# A nanobody interface on bacterial superoxide reductase

Target, a bacterial superoxide reductase: MPDRRTFLKSSFAAAAAALMGTGSAEAADSSLLGSVVYTAEHPGKWTQKEGSHAPVITVEGNTVKVQTNHPMTEKHFVVRHTLVLADGVVQGSRTFNAGDPEAVSTYELPEGYTGVVIATSFCNLHDLWLTETRI

Starting binder, a nanobody (VHH) of 121 residues: QVQLVETGGGSVQAGDSLTLSCAASERTDSFYRLGWYRQVPGKEREPVAALWAEAPGPNYADSVEGRFTISRDNAKNTMYLRMSSLKPEDTAVYYCAALRLPNPGSFKEYWGQGTQVTVSS

Co-folded model of the target and the binder:
């Protein structure tokens, strides 16, 4: 049986690939993306909010930085980041305060890690966004 | 192309005030975010204060709230950090930074060279 890392990596990568190059039929087959969870490529009802809501992943050596370029106010802020690796392994998370000067979090990867890296970014008004990259 | 130059750093006593300036080579209202960061040697650079194009007011790190004020003068293309009630733990190199969002899923940051602030007890 595949372990949890293999399962999430396979499932998530397949879903992302199906949505990236598709017309209406493949969009209908992925009912959560662009309707419950959002990406820069599939903003759904949040069109034109991609730049301020989709997290940006930067990888430098063994360190991953997740940045959401969004204002942080009492009524409208980025609540939380989560970093998820292959097989659904949560590497870490950061919960923000509304007054924090920025929504940026940093994580250390397991030594020698290769594979998918998924950042999630939850806005209290504009829902859950994610970005995927592969190392 | 975008240049940021900090001035106003120096050595002061605990309880004193200083104002840092950040002169930009482009209009300060052309950036999505303007901010101040600080770095103690051997530690990660940390955010201090920020102004956002789409927010009504600034944000501050908890450690400086009530003591520091960020502001800007768009006519002079200059951002400021007024620091009052300074403490020895405010000793750091202070950097100004500006941010643009050219495309979804990306950003571009511009950084100054830094100015030293030293607070003696």
């Amino acid at each position: 049986m595949p372990d949890r890392r293999t399962f999430l990596k396979s499932s998530f990568a397949a879903a992302a690939a199906a949505l990236m190059g598709t017309g209406s039929a493949e969009a209908a087959d992925s009912s959560l993306l662009g309707s419950v969870v959002y990406t820069a490529e599939h903003p759904g009802k949040w069109t034109q909010k991609e730049g301020s809501h989709a997290p940006v992943i930067t990888v430098e050596g063994n360190t991953v930085k997740v940045q959401t370029n969004h204002p942080m106010t009492e009524k409208h802020f980025v609540v939380r980041h989560t970093l998820v690796l292959a097989d659904g392994v949560v590497q870490g998370s950061r919960t923000f305060n509304a007054g924090d000067p920025e929504a940026v979090s940093t994580y250390e990867l397991p030594e020698g890690y290769t594979g998918v890296v998924i950042a999630t970014s939850f806005c209290n008004l504009h829902d859950l966004w994610l970005t995927e990259t592969r190392i | 192309q975008v240049q940021l130059v900090e001035t106003g750093g120096g050595s002061v006593q605990a309880g004193d005030s200083l104002t840092l300036s950040c002169a930009a080579s482009e209009r300060t209202d052309s950036f999505y975010r303007l901010g101040w960061y600080r770095q103690v040697p051997g530690k990660e650079r940390e955010p201090v204060a920020a102004l956002w194009a789409e927010a009504p007011g600034p944000n501050y790190a908890d450690s400086v709230e009530g003591r520091f004020t960020i502001s800007r003068d768009n006519a002079k293309n200059t951002m400021y950090l007024r620091m009052s009630s300074l403490k020895p733990e405010d000793t750091a190199v202070y950097y100004c930074a500006a941010l643009r969002l050219p495309n979804p899923g990306s950003f571009k940051e511009y950084w100054g060279q830094g100015t030293q602030v030293t607070v003696s007890s």

The site centred on two target loops, Asn69 to Thr73 and Asn97 to Glu102, with a short helix (Glu50 to Ser52) and strand residues such as Val56 and Gln67 nearby. Numbering is sequential along each chain and follows no antibody scheme. All structures and binding effects described here were computed, not measured.

In the starting model, the binder's Arg33 formed a salt bridge with target Glu102, which also accepted a hydrogen bond from framework Tyr37. In CDR2, Trp52 lay against target Asn69, His70 and Pro71, while CDR1 and CDR3 converged on the same Asn69. Each variant was built on the best design so far, called the baseline, and compared with it.

## CDR1 and CDR3 around target Asn69

The first variant, Y32T in CDR1, left predicted binding essentially unchanged. Tyr32 had made a hydrogen bond to the backbone of target Asn69, whereas the shorter threonine made no lasting contact. Elsewhere, binder Ala50 met target Pro101 and binder Asn59 bonded to the backbone of target Asp100, which may have compensated. The starting design remained the baseline.

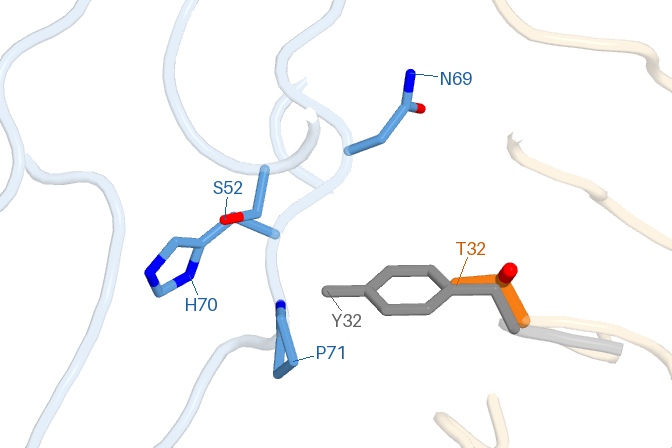
Y32T beside target Ser52, Asn69, His70 and Pro71, with the old side chain in gray, the new one in orange and target residues in blue. Dashes in these pictures mark polar contacts in a single prediction; the text follows the consensus of the predictions, so the two can differ.

With F107L in CDR3, predicted binding was far weaker. The phenylalanine ring had rested against target Val56, Gln67 and Asn69, and the leucine variant could not be placed reliably on the target. Leucine is also hydrophobic, so the difference may have lain in how its branched shape fitted this loop.

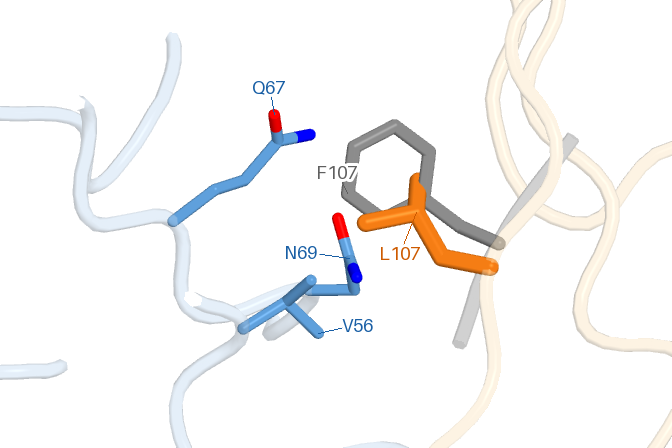
F107L near target Val56, Gln67 and Asn69.

The pair Y32L and L99P also scored far below the baseline. Both original residues had contacted target Asn69, and no dependable binding mode emerged without them. Leucine lacks tyrosine's hydroxyl, and proline may have distorted the base of CDR3, but the two effects could not be separated.

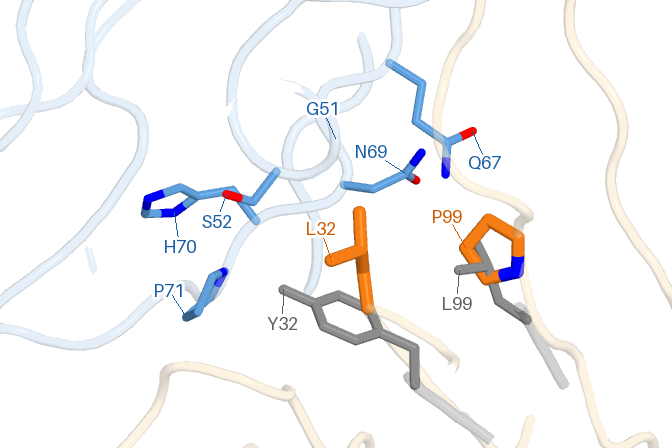
Y32L and L99P with target Gly51, Ser52, Gln67 and Asn69 to Pro71.

A variant combining L101V and F107W ranked much lower. Binder Leu101 had lain against target Asn69, as had Phe107. Shortening one side chain while enlarging the other may have upset the fit of CDR3, although the modelled complex was too uncertain to show how.

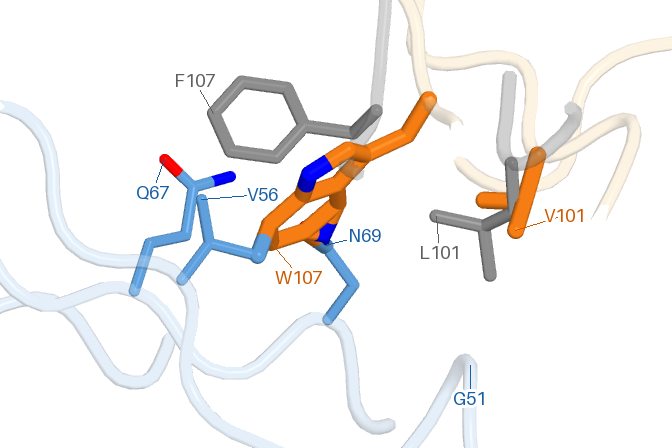
L101V and F107W near target Gly51, Val56, Gln67 and Asn69.

Predicted binding was sharply reduced by L99D with G105S. Binder Leu99 had offered a nonpolar surface to target Asn69, while Gly105 only grazed target Gly51 and Val56. No credible complex resulted, perhaps because a carboxylate is costly to bury where a leucine had been, though the serine could also have contributed.

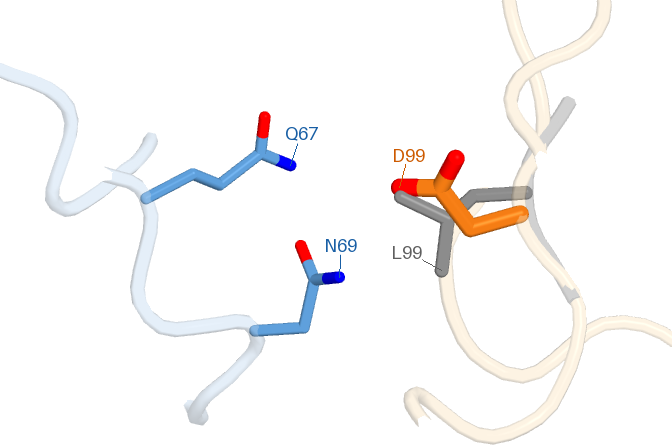
L99D beside target Gln67 and Asn69.

Y32F together with L101P was expected to be a far weaker binder. These changes removed the hydroxyl from Tyr32 and constrained the CDR3 backbone where Leu101 had met target Asn69. The variant's position on the target was unresolved. Since Y32T had been tolerated, loss of the tyrosine's hydrogen bond seemed an incomplete explanation. The baseline was still the starting design.

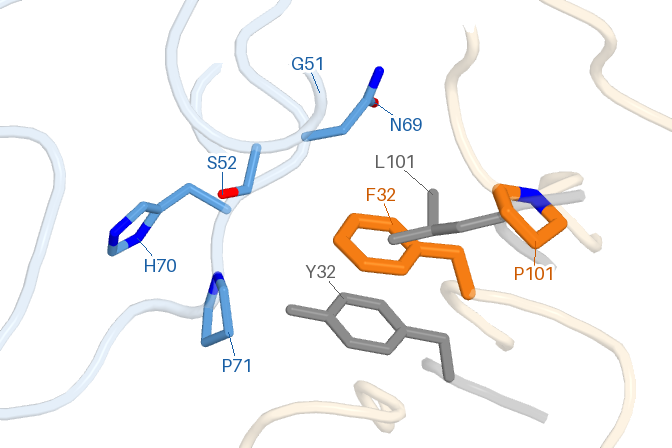
Y32F and L101P near target Gly51, Ser52 and Asn69 to Pro71.

## The flanks of CDR3

The variant with R100E and L101A scored far above the starting design and became the baseline. Neither Arg100 nor its replacement held a contact with the target, and alanine gave up the contact of Leu101 with target Asn69. The gains appeared in CDR2. Trp52 added a hydrogen bond to the backbone of target Pro101 and a contact with Glu102, and binder Ala50 settled against that proline. Meanwhile, binder Ala55 left target Pro71 and binder Asn59 left target Pro101.

Reversing a charge and trimming a side chain may have let the nanobody seat itself differently. Any such effect was indirect, and neither change could be credited alone.

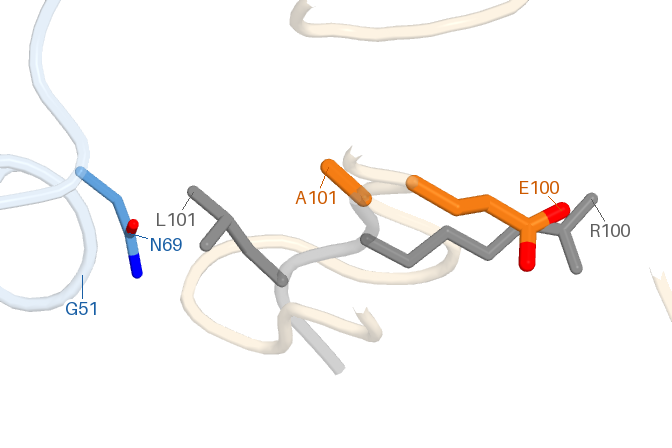
R100E and L101A near target Gly51 and Asn69.

E109Q, near the end of CDR3, ranked lower and was not kept. Glu109 had only brushed target Gln67, and the uncharged glutamine made no persistent contact. Binder Trp52 lost its new interactions with target Pro101 and Glu102, although binder Arg33 and Asn59 picked up contacts with that proline and binder Pro104 reached target Ala40. The negative charge may therefore have mattered more for positioning the binder than for touching the target.

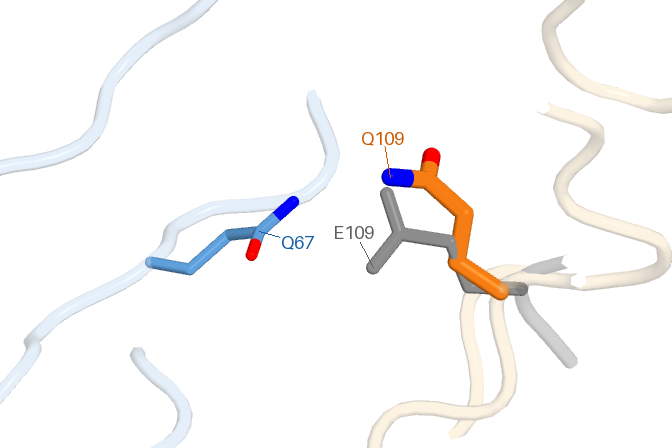
E109Q beside target Gln67.

## CDR2 and the target loop around Asp100

For A50Y with N59W, predicted binding was much weaker. Binder Ala50 had sat against target Pro101. Binder Asn59 had hydrogen-bonded to the backbones of target Met72 and Asp100 while lying along Gly99 and Asp100. Large aromatic rings probably crowded this close approach, and no trustworthy arrangement of the two proteins was found.

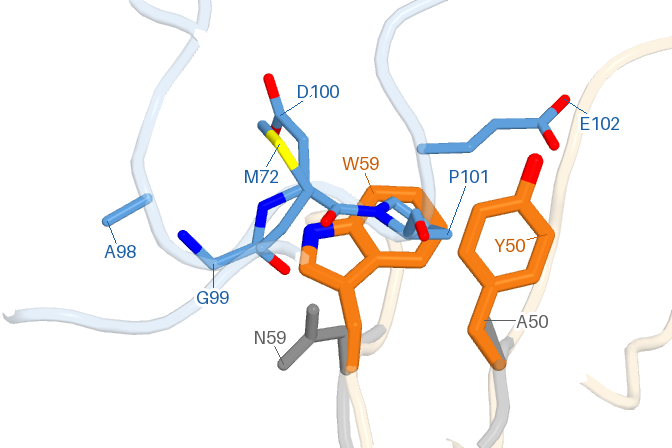
A50Y and N59W laid over target Met72 and Ala98 to Glu102.

N59D with G105N likewise fell far below the baseline, leaving the binding mode undetermined. Aspartate is about the size of asparagine, but it cannot donate a side-chain hydrogen bond and would bring a negative charge close to target Asp100. That was a plausible cause, although replacing the flexible binder Gly105, which skimmed target Gly51, might also have mattered.

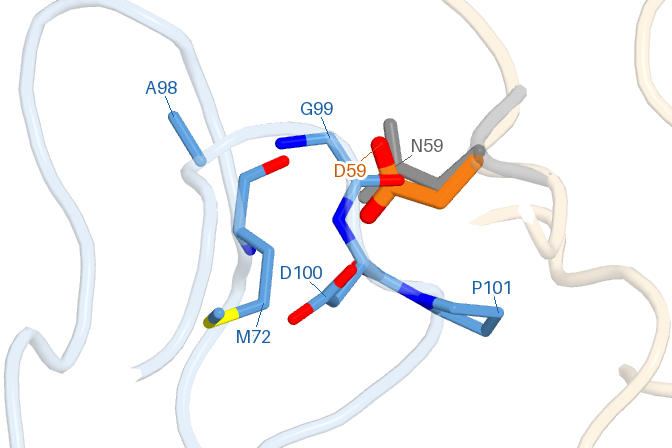
N59D laid over target Met72 and Ala98 to Pro101.

## The tip of CDR3

F107G improved predicted binding and was carried into the baseline. By this stage Phe107 lay against target Gly51 and Asn69, and glycine kept neither contact. Instead, binder Pro102 reached target Ser52 and framework Pro47 met target Val104.

Leucine had scored far lower at this position, but in the starting design, where the ring sat differently. One reading was that an imperfectly fitting side chain hindered the loop, whereas glycine gave it room and freedom to settle. The different backgrounds left this uncertain.

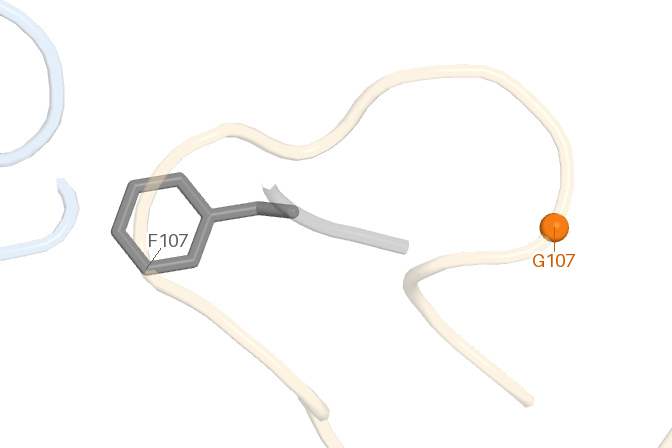
F107G, with no target residue close enough to be drawn.

P104F was expected to be a weaker binder than this new baseline. Binder Pro104 had been in contact with target Val56, and the larger phenylalanine found no stable partner. Proline probably supplied both a compact contact surface and a backbone constraint, so it was retained.

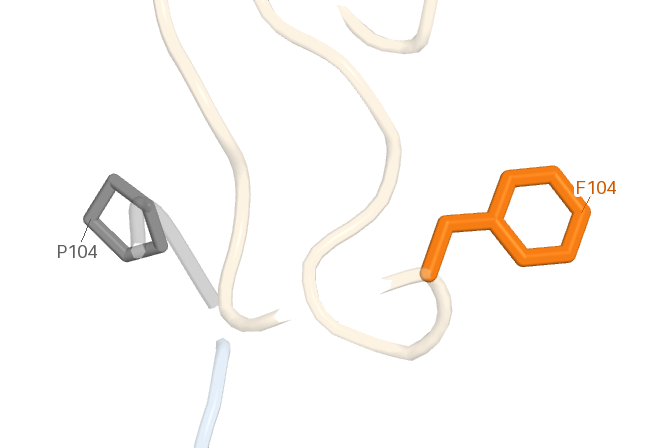
P104F, with no target residue near enough to appear.

## CDR1 and CDR2 across the site

Y32I combined with A55L ranked far lower. Binder Tyr32 had bonded to the backbone of target Asn69 and leaned on Pro71, whereas isoleucine only rested against Ser52 and Asn69. Leucine at binder position 55 contacted target Pro71 and Thr73, where alanine had just grazed Thr73.

The whole binder shifted, and its Glu54 gained a salt bridge with target Lys49 and a hydrogen bond with Ser52. However, binder Arg33 and Tyr37 both lost their hold on target Glu102. The new contacts apparently did not make up for that anchor.

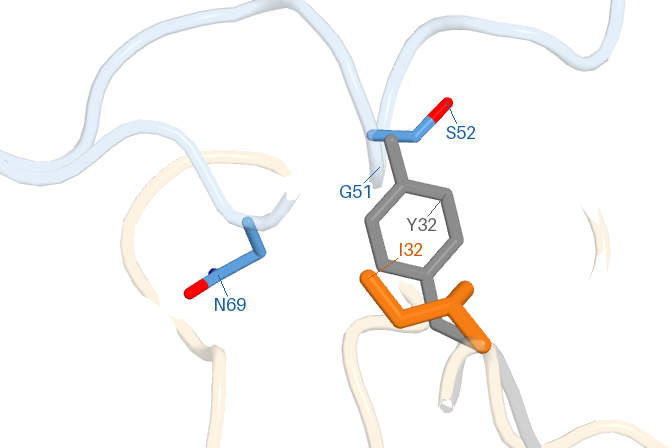
Y32I near target Gly51, Ser52 and Asn69.

With Y32N and W52T, predicted binding was greatly reduced. Binder Trp52 had spanned both target loops, from Asn69, His70 and Pro71 to Pro101 and Glu102, and Tyr32 had bordered the first of them. The variant could not be docked with confidence. Threonine is too small to cover that span, making loss of the tryptophan a likely, though not isolated, cause.

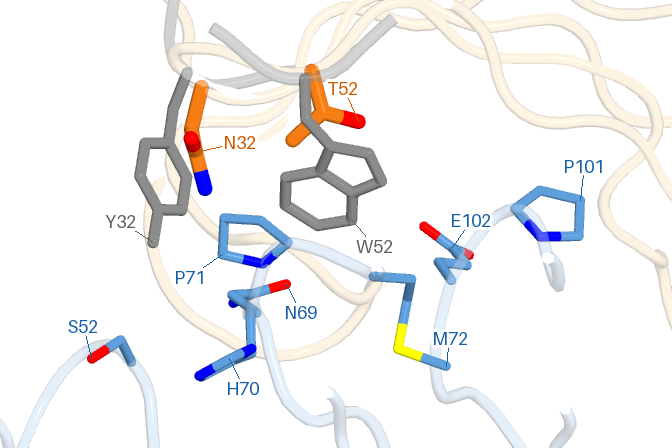
Y32N and W52T laid over target Ser52, Asn69 to Met72, Pro101 and Glu102.

A50W with N59D scored well below the baseline, a large drop. A bulky ring again replaced the alanine facing target Pro101, and an acid again replaced the asparagine beside target Asp100. The model gave no reliable complex, consistent with crowding, charge repulsion or both.

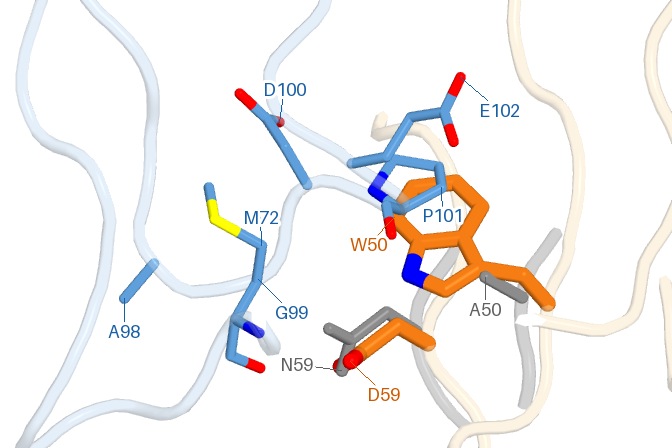
A50W and N59D laid over target Met72 and Ala98 to Glu102.

Predicted binding was also far weaker for R33K with N59V. Lysine preserved the salt bridge to target Glu102, but valine could not reproduce the hydrogen bonds of Asn59 and only brushed target Met72. Binder Ala55 gained a contact with target Pro71 as Tyr32 lost one, and framework Glu44 and Pro47 drew away from target Thr106 and Val104. The contacts pointed toward loss of the asparagine, without clearing the lysine. The baseline stayed as it was.

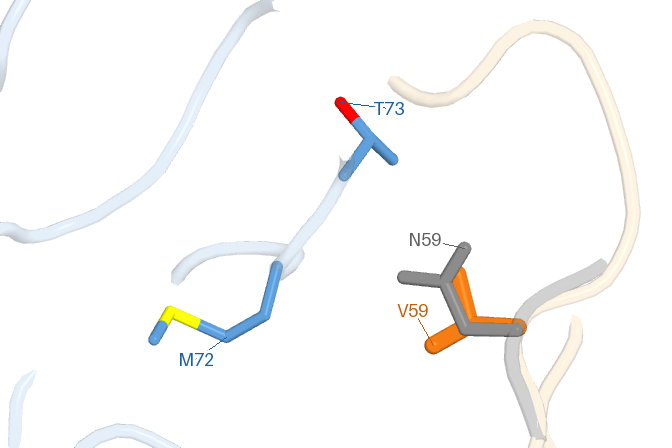
N59V near target Met72 and Thr73.

## The CDR3 backbone

The variant with G105Y and S106G ranked higher and became the baseline. Neither original residue had kept a contact in the preceding model. Tyr105 now lightly touched target Glu41 and Val56, and the backbone of Gly106 formed a hydrogen bond with target Asn69, while binder Pro102 left target Ser52. Glycine may have allowed the loop to turn its backbone toward Asn69, although the two changes were only tested together.

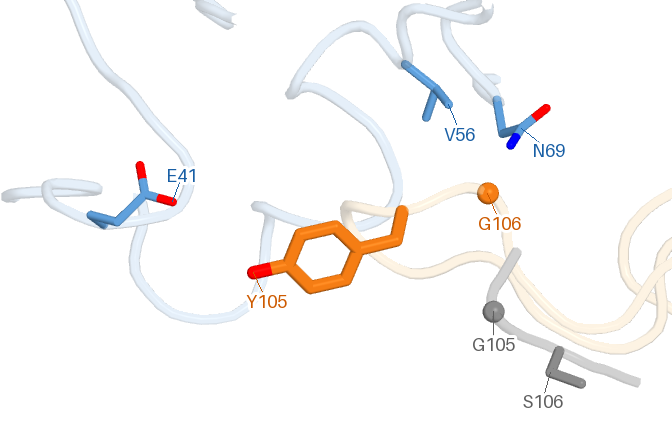
G105Y and S106G near target Glu41, Val56 and Asn69.

## What the target asks of a binder

The best design overall carried R100E, L101A, G105Y, S106G and F107G, all in CDR3. It ranked far above the start, and its interface was modelled with confidence.

Final sequence: QVQLVETGGGSVQAGDSLTLSCAASERTDSFYRLGWYRQVPGKEREPVAALWAEAPGPNYADSVEGRFTISRDNAKNTMYLRMSSLKPEDTAVYYCAALEAPNPYGGKEYWGQGTQVTVSS

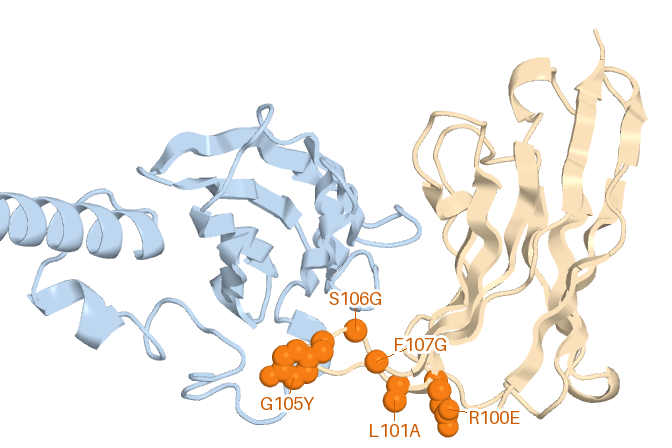
The final complex, with the target in pale blue, the binder in pale orange and side chains that differ from the start as orange spheres.

The predictions favored anchoring target Glu102 with a positive side chain at binder position 33 and a hydrogen-bonding tyrosine at 37. In CDR2, they favored a broad aromatic at 52 to span the two target loops, a small residue at 50 against target Pro101, and a neutral amide at 59 to bond with the backbones of target Met72 and Asp100. This evidence came from contacts and paired changes.

Around target Asn69, the best model used binder Tyr32, Leu99 and the backbone of Gly106, although threonine at 32 had been tolerated in the starting design. CDR3 scored best with small residues at 101, 106 and 107, alongside Glu100 and Tyr105, and with Pro104 and Glu109 retained. Binder Glu44 and Asp62 remained close to the like charges of target Glu108 and Asp100, respectively, and neither was varied.

The predictions argued against bulk at binder positions 50, 59 and 104, an acid or valine at 59, and proline or aspartate at 99, though of these only the change at 104 was tested alone. They also disfavored gaining peripheral contacts at the cost of the hold on target Glu102.